Researcher: The target is the ribonuclease P protein component from a Lentisphaerota bacterium.

Target sequence: MTGTGAHVPDPQACATTASSPPVRCCLPRSVRLTSRQYREVFDAGRSVAGRYMVIWSKPAEGTAHRVGVVTSKRSLHTAVERNRARRLMREAFRLNHHTLRDGVDLILIARSRIVDAGGRAVADDFLAICRRVGLCRKEPGPC

Starting minibinder: QEDIIELLKFLFEKYGDDPAAFFSAVLQYLKDEKNRDGSEEIKRLYKSFMEMFMKMMSNSSGDFEFDLDDDDDE

Predicted starting complex, target first:
């Protein structure tokens, strides 16, 4: 009976936060692209290839970020590899989208070399590409 | 002439067996050429490549797997 009270988080960790799980941290309106939006990004956007992925980007109205991830059976032969690649790319976006300008549609396309990459490397690659395209704010966001 | 062939060879060497990177580079090249030159031949080539690419991607058994929101295909 004493064990529960000792580490019960205090709500008064308001200084630290009632922060729920990381899911709510820095998750503004980001949504998945629809089929039509994929086509629009390919048609009106531009691409830059990094070490582990290609990013197609297009400015969009509003403030939201819309994102799609793409894998290829020719590049990644197993469903496990493709699922991992999608997860790595979504996480790279989730952790770094606060550094991006408002209103952008992105398509992240896995390159075959991504099978050899860890999450840090994929996230660094995402950010490096975004800097090259000019999608980042000058100062990184706080998240 | 051979300028296009040399570009395609360069893209193959750069991206090798990476179809996603290669297709993206080809699509980007055709789009830039369409916008720069505007010839009807380049426009048709671009449209044909884009339609083929999107058609292959719309099928669930295509070579590429899009992470779509299940709103609707249009």
């Amino acid at each position: 009976m004493t064990g529960t009270g000792a580490h019960v988080p205090d709500p008064q960790a308001c200084a630290t936060t009632a922060s729920s799980p990381p899911v709510r941290c820095c998750l503004p309106r980001s949504v998945r692209l629809t089929s039509r939006q994929y086509r629009e990004v390919f048609d009106a956007g531009r691409s830059v290839a990094g070490r582990y992925m290609v990013i197609w980007s297009k400015p969009a109205e509003g403030t939201a970020h819309r994102v799609g991830v793409v894998t290829s059976k020719r590049s990644l032969h197993t469903a496990v590899e493709r699922n991992r690649a999608r997860r790595l790319m979504r996480e790279a976006f989730r952790l770094n989208h606060h550094t991006l300008r408002d209103g952008v549609d992105l398509i992240l396309i896995a390159r075959s070399r991504i099978v050899d990459a860890g999450g840090r490397a994929v996230a660094d690659d995402f950010l490096a590409i975004c800097r090259r395209v000019g999608l980042c704010r000058k100062e990184p966001g706080p998240c | 002439q051979e300028d296009i062939i040399e570009l395609l060879k360069f893209l193959f060497e750069k991206y090798g067996d990476d179809p996603a990177a290669f297709f993206s580079a080809v699509l980007q090249y055709l789009k830039d050429e369409k916008n720069r030159d505007g010839s009807e031949e380049i426009k048709r080539l671009y449209k044909s490549f884009m339609e083929m690419f999107m058609k292959m991607m719309s099928n669930s058994s295509g070579d590429f797997e899009f992470d779509l929101d299940d709103d609707d295909d249009e």

Modeller: All structures and binding effects here are predictions from computer-built interfaces, not measurements.

Researcher: The first trial makes the binder swaps Phe53Lys, Asp71Pro, Asp72Glu and Glu74Tyr. Is predicted binding stronger or weaker?

Modeller: Much weaker. Phe53, in the binder's third helix, rests against the target's Phe42, while the other positions sit in the tail without lasting contacts. The variant has no reliable placement. Putting a charge beside that aromatic ring may be the cost, though no swap is isolated.

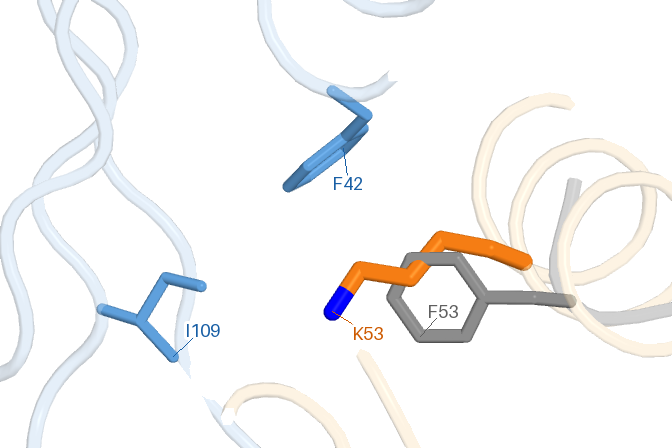
Phe53Lys near the target's Phe42 and Ile109, with the old side chain gray, the new one orange and target residues blue. Each close-up shows one of several predicted models, with close polar atoms joined by dashes; only those that persist from model to model count as bonds in the text.

Researcher: What's the predicted verdict on Pro19Asp with Ser24Leu?

Modeller: Unfavorable: weaker binding. In the binder's second helix, Pro19 lies against the target's Arg74 and Ser75, and Ser24 hydrogen-bonds to the target's Trp56. Leucine's side chain cannot make that bond, which may matter, but the new geometry is uncertain.

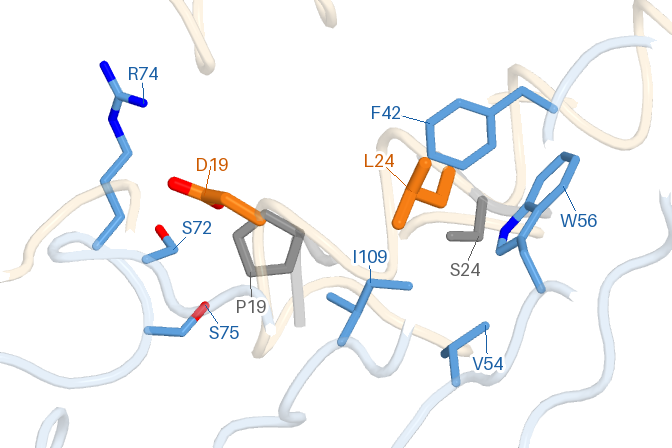
Ser24Leu and Pro19Asp with the target's Trp56, Arg74 and Ser75.

Researcher: How do Ser24Asn, Tyr46Arg and Glu74Gln alter the modelled interaction?

Modeller: It is greatly diminished, with no dependable binding arrangement. The swaps replace Ser24 again, along with the third helix's Tyr46, which hydrogen-bonds to the target's Asp43. Asparagine is polar but larger than serine, so the space beside the target's Trp56 may be tight.

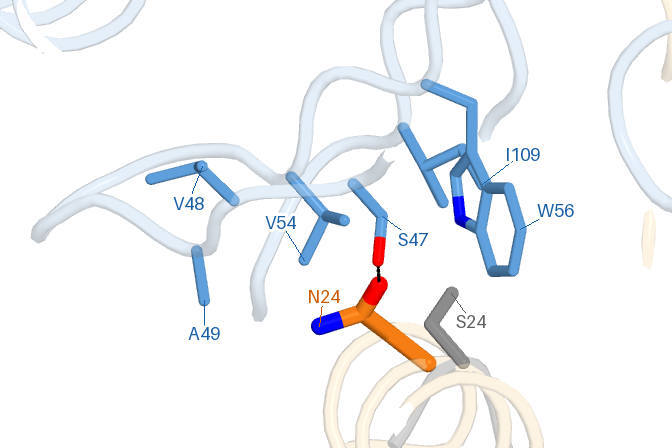
Ser24Asn near the target's Val54, Trp56 and Ile109.

Researcher: Would Asp17Ile, Pro19Thr and Glu65Gln be expected to make binding worse or better?

Modeller: Neither. Glu65, on the binder's strand, forms salt bridges with the target's Arg82 and Arg86. Glutamine loses these but hydrogen-bonds to Arg82 and keeps the backbone pairing with the target's Thr71, which may compensate. The binder's Thr19 only grazes the target, and its loop residue Ile17 makes no lasting contact. The starting design remains the running best.

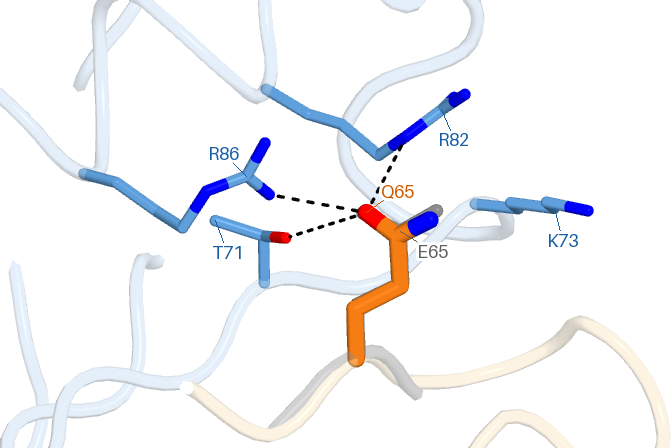
Glu65Gln with the target's Thr71, Arg82 and Arg86.

Researcher: Do Arg44Glu, Met50Ala and Asp67Glu damage predicted binding?

Modeller: They do; binding suffers. In the binder's third helix, Arg44 has no steady partner, but Met50 covers the target's Phe42 and Asp43. Asp67, just past the binder's strand, pairs its backbone with the target's Val69 and its charge with Arg90. Alanine plausibly leaves a gap, although the variant's position is too uncertain to tell.

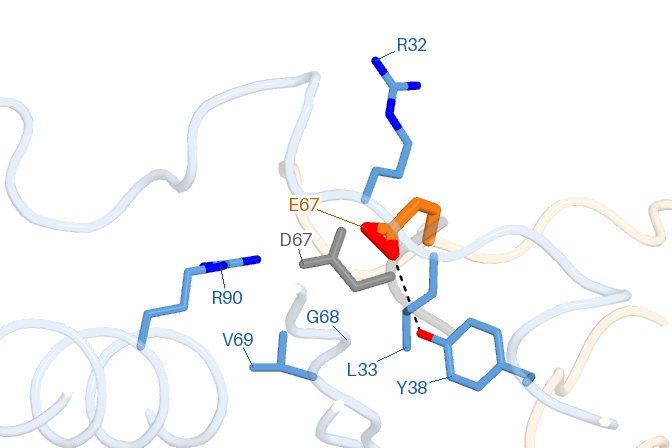
Asp67Glu near the target's Tyr38, Val69 and Arg90.

Researcher: With Asp18Glu, Phe53Tyr and Glu65Asp, is predicted binding stronger or weaker?

Modeller: Weaker. The binder's Glu18, in a loop, keeps the salt bridge to the target's Arg111, and Tyr53 still meets the target's Phe42. The shorter Asp65 retains its salt bridges but loses the side-chain hydrogen bond to the target's Thr71 and close contact with Lys73 and Arg82. Reach may matter as well as charge.

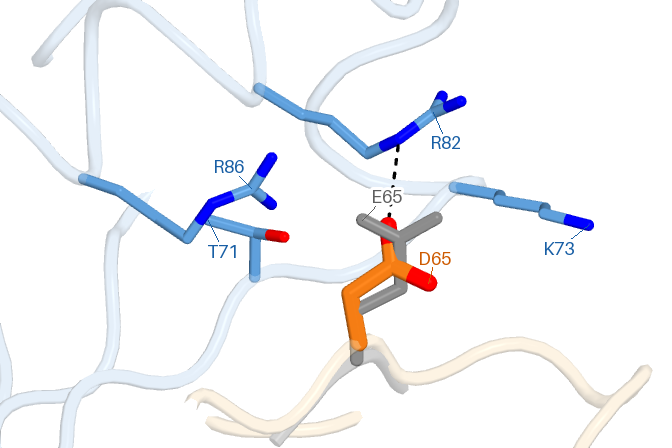
Glu65Asp with the target's Thr71, Lys73, Arg82 and Arg86.

Researcher: What's the computed verdict on Ala20Leu, Ala21Gly and Ser24Leu?

Modeller: Unfavorable: far weaker binding, and no trustworthy placement. These second-helix residues originally touch the target's Ile109, Arg111 and Trp56, respectively. Glycine may loosen the helix, and every variant replacing Ser24 so far has lost ground, though always alongside other swaps.

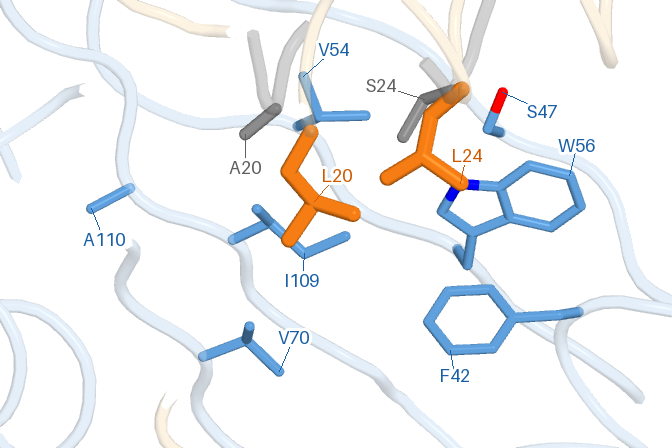
Ser24Leu and Ala20Leu near the target's Val54, Trp56 and Ile109.

Researcher: How do Asp18Asn, Met50Ala, Phe64Leu and Asp67Glu change the predicted interaction?

Modeller: It is sharply diminished. Asparagine removes the charge facing the target's Arg111, and leucine shrinks a strand residue that lies against the target's Val70 and Ser72. The new contacts are unresolved. Met50Ala and Asp67Glu recur together, so their effects cannot be separated.

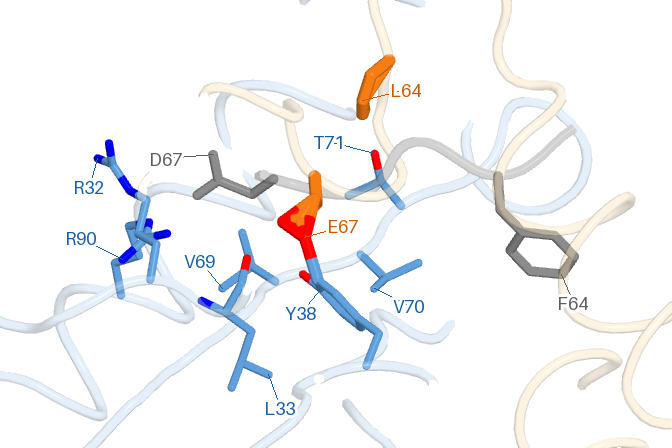
Asp67Glu and Phe64Leu near the target's Val69, Val70 and Arg90.

Researcher: Would Lys31Asn, Tyr46His, Glu51Tyr and Glu74Asp make modelled binding worse or better?

Modeller: Neither better nor worse. Lys31, in the binder's second helix, hydrogen-bonds to the backbone of the target's Phe42, Asp43 and Gly45. Asparagine keeps the bonds to Phe42 and Gly45, while the binder's His46 only brushes Asp43. A new salt bridge from the binder's Lys34 to Asp43 may offset that. Binder positions 51 and 74 stay unengaged.

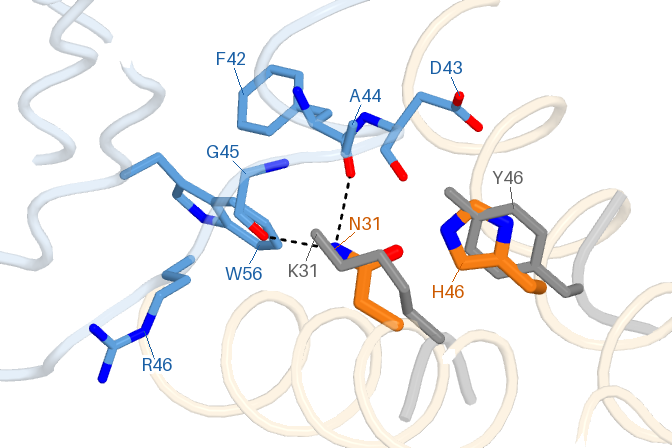
Lys31Asn and Tyr46His beside the target's Phe42, Asp43 and Gly45.

Researcher: Do Ala21Glu, Tyr46Phe and Glu74Gln harm predicted binding?

Modeller: They don't; binding is stable. The binder's Glu21 adds a salt bridge to the target's Arg111. Phe46 touches the target's Asp43 without a hydrogen bond, and the binder's Lys34 again pairs with Asp43, while Lys31 loses some backbone bonds. Gains and losses may cancel.

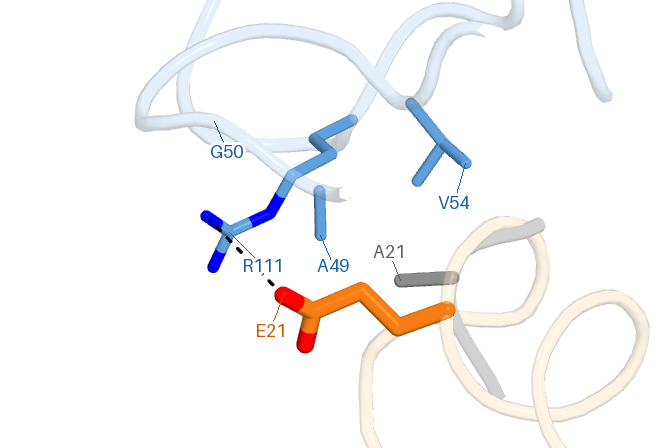
Ala21Glu near the target's Val54 and Arg111.

Researcher: For Tyr15Gln, Pro19Leu, Ala20Leu and Lys31Tyr, is expected binding stronger or weaker?

Modeller: Weaker. The binder shifts. Its Leu20 reaches the target's Val54 as well as Ile109, but Tyr31 loses lysine's backbone hydrogen bonds, and Leu19 only skims the target's Arg74. First-helix position 15 stays marginal. The bond from the binder's Ser24 to the target's Trp56 also goes, so lost polar anchors may outweigh the added packing.

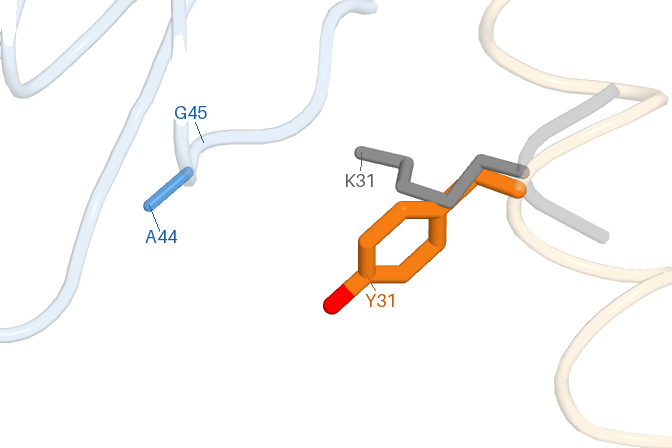
Lys31Tyr near the target's Ala44 and Gly45, with the old binder laid onto the new pose.

Researcher: What's the predicted verdict on Glu51Asp, Asp63Pro and Phe66Trp?

Modeller: Favorable: stronger binding. The third helix's Asp51 gains a salt bridge to the target's Arg39. Pro63, just before the binder's strand, keeps the backbone bond to the target's Lys73, adds one to Ser72, and may stiffen the loop. On the strand, Phe66 touches the target's Tyr38, Phe42 and Val70, whereas tryptophan lies against Ser35 and Tyr38. Any of these could help, and all carry forward into the new running best.

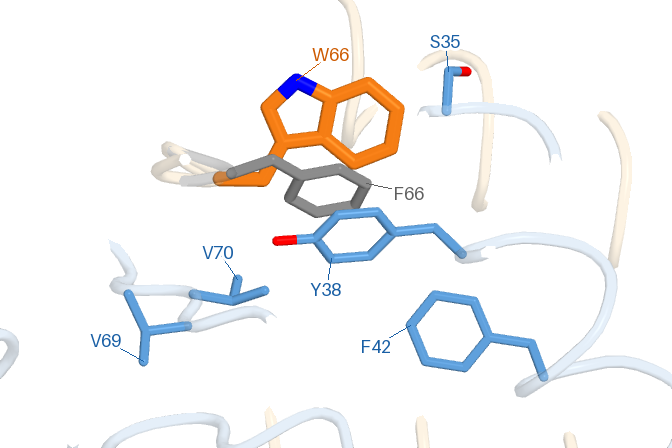
Phe66Trp among the target's Ser35, Tyr38, Phe42 and Val70.

Researcher: How do Ala25Phe and Leu68Val alter that design's modelled interaction?

Modeller: It is enhanced. In the binder's tail, Leu68 touches the target's Tyr38, while valine also meets Thr34 and Ser35. The binder's Asp67 gains a salt bridge to the target's Arg32, and Phe25, in the second helix, lightly touches the target's Ala49. The compact valine may let the tail settle closer. Both swaps join the running best.

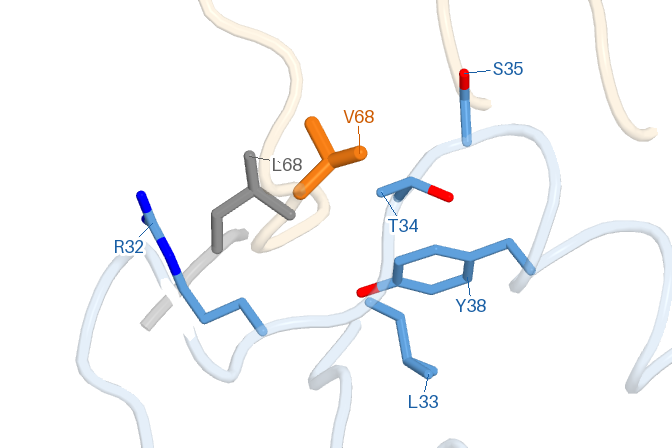
Leu68Val beside the target's Thr34, Ser35 and Tyr38.

Researcher: Would adding Gly16Thr, Ala20Leu, Met57Leu and Asp67Glu make predicted binding worse or better?

Modeller: Better. The binder's Glu67 keeps its backbone bonds and salt bridge to the target's Arg90, trading contact with Arg32 for Arg86. Leu20 still meets the target's Ile109, and the third helix's Leu57 keeps the target's Phe42 but loses Tyr38 and Val70. Thr16 hardly touches the target, yet its loop neighbors Asp17 and Asp18 gain hydrogen bonds to the target's Ser75, which may help.

All these swaps enter the running best. Ala20Leu and Asp67Glu earlier appeared in weaker variants, so their effect may depend on the accompanying swaps.

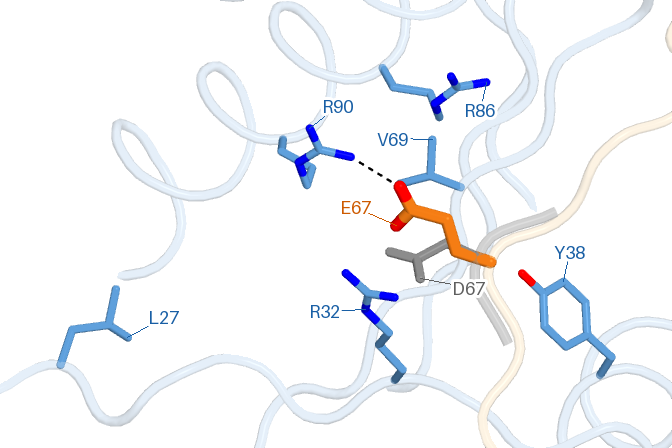
Asp67Glu with the target's Arg32, Val69, Arg86 and Arg90.

Researcher: Do Pro19Glu, Tyr46Phe, Glu65Gln and Val68Tyr damage predicted binding?

Modeller: They do, badly. The binder's Gln65 trades salt bridges to the target's Arg82 and Arg86 for hydrogen bonds, Phe46 loses its bond to the target's Asp43, and Tyr68 loses contact with the target's Ser35. Glu19 gains a bond to the target's Ser72, but the binder's Asp18 loses its bond to Ser75. Glu65Gln and Tyr46Phe each appeared in neutral trials, so the other swaps or the combination may be responsible.

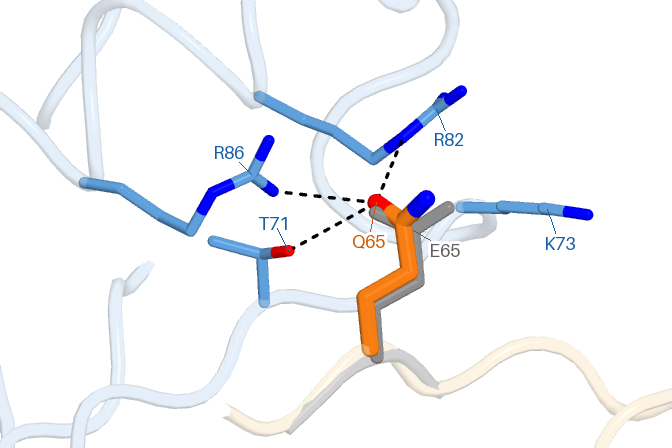
Glu65Gln with the target's Thr71, Lys73, Arg82 and Arg86.

Researcher: With Leu20Ala, Tyr46Arg and Phe64Leu, is modelled binding stronger or weaker than the running best's?

Modeller: Weaker. The binder's Arg46 forms a salt bridge with the target's Asp43 and bonds to the backbone of Phe42 and Asp43, while the binder's Lys31 loses those same backbone bonds. The positive side chains may compete. The smaller Ala20 and Leu64 keep their target partners, Ile109 and Ser72, but probably bury less surface.

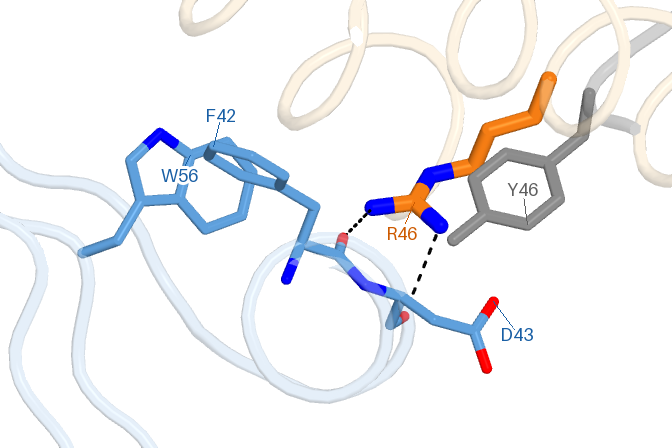
Tyr46Arg beside the target's Phe42, Asp43 and Trp56.

Researcher: Which design is best overall?

Modeller: The one from the fourteenth trial, with a confidently modelled interface and far stronger predicted binding than the start.

Final sequence: QEDIIELLKFLFEKYTDDPLAFFSFVLQYLKDEKNRDGSEEIKRLYKSFMDMFMKMLSNSSGPFEWEVDDDDDE

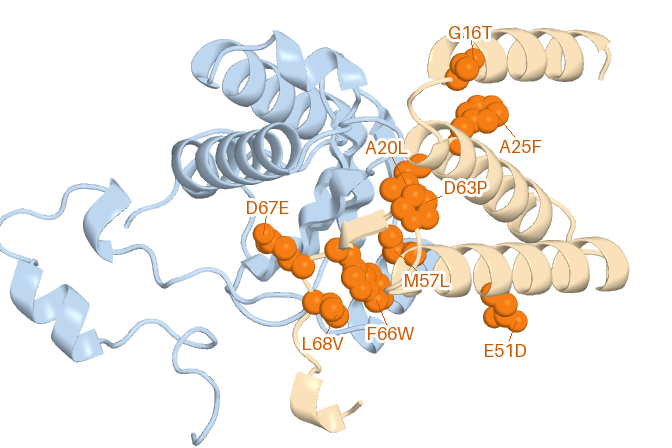
The whole final complex, with the target pale blue, the binder pale orange and side chains that differ from the start as orange spheres.

Researcher: What does this target want from a binder?

Modeller: The predictions favor hydrophobic binder residues Leu27, Met50, Phe53, Met54 and Leu57 around the target's Phe42, with Leu20 against its Ile109. They favor a strand and adjoining loop pairing backbones with the target's Val69, Thr71 and Lys73, with Pro63, aromatic residues at 64 and 66, and a compact Val68.

Acidic side chains at binder positions 18, 51, 65 and 67 suit the target's Arg111, Arg39, Arg82, Arg86 and Arg90. The binder's small Ser24 bonds to the target's Trp56, while Lys31 and Tyr46 hold the region around the target's Asp43.

Since the swaps come in groups, the cautions are tentative: avoid enlarging the binder's Ser24, trimming Met50, charging position 53, or placing arginine at 46 or tyrosine at 31 or 68. An extra salt bridge does not guarantee stronger predicted binding.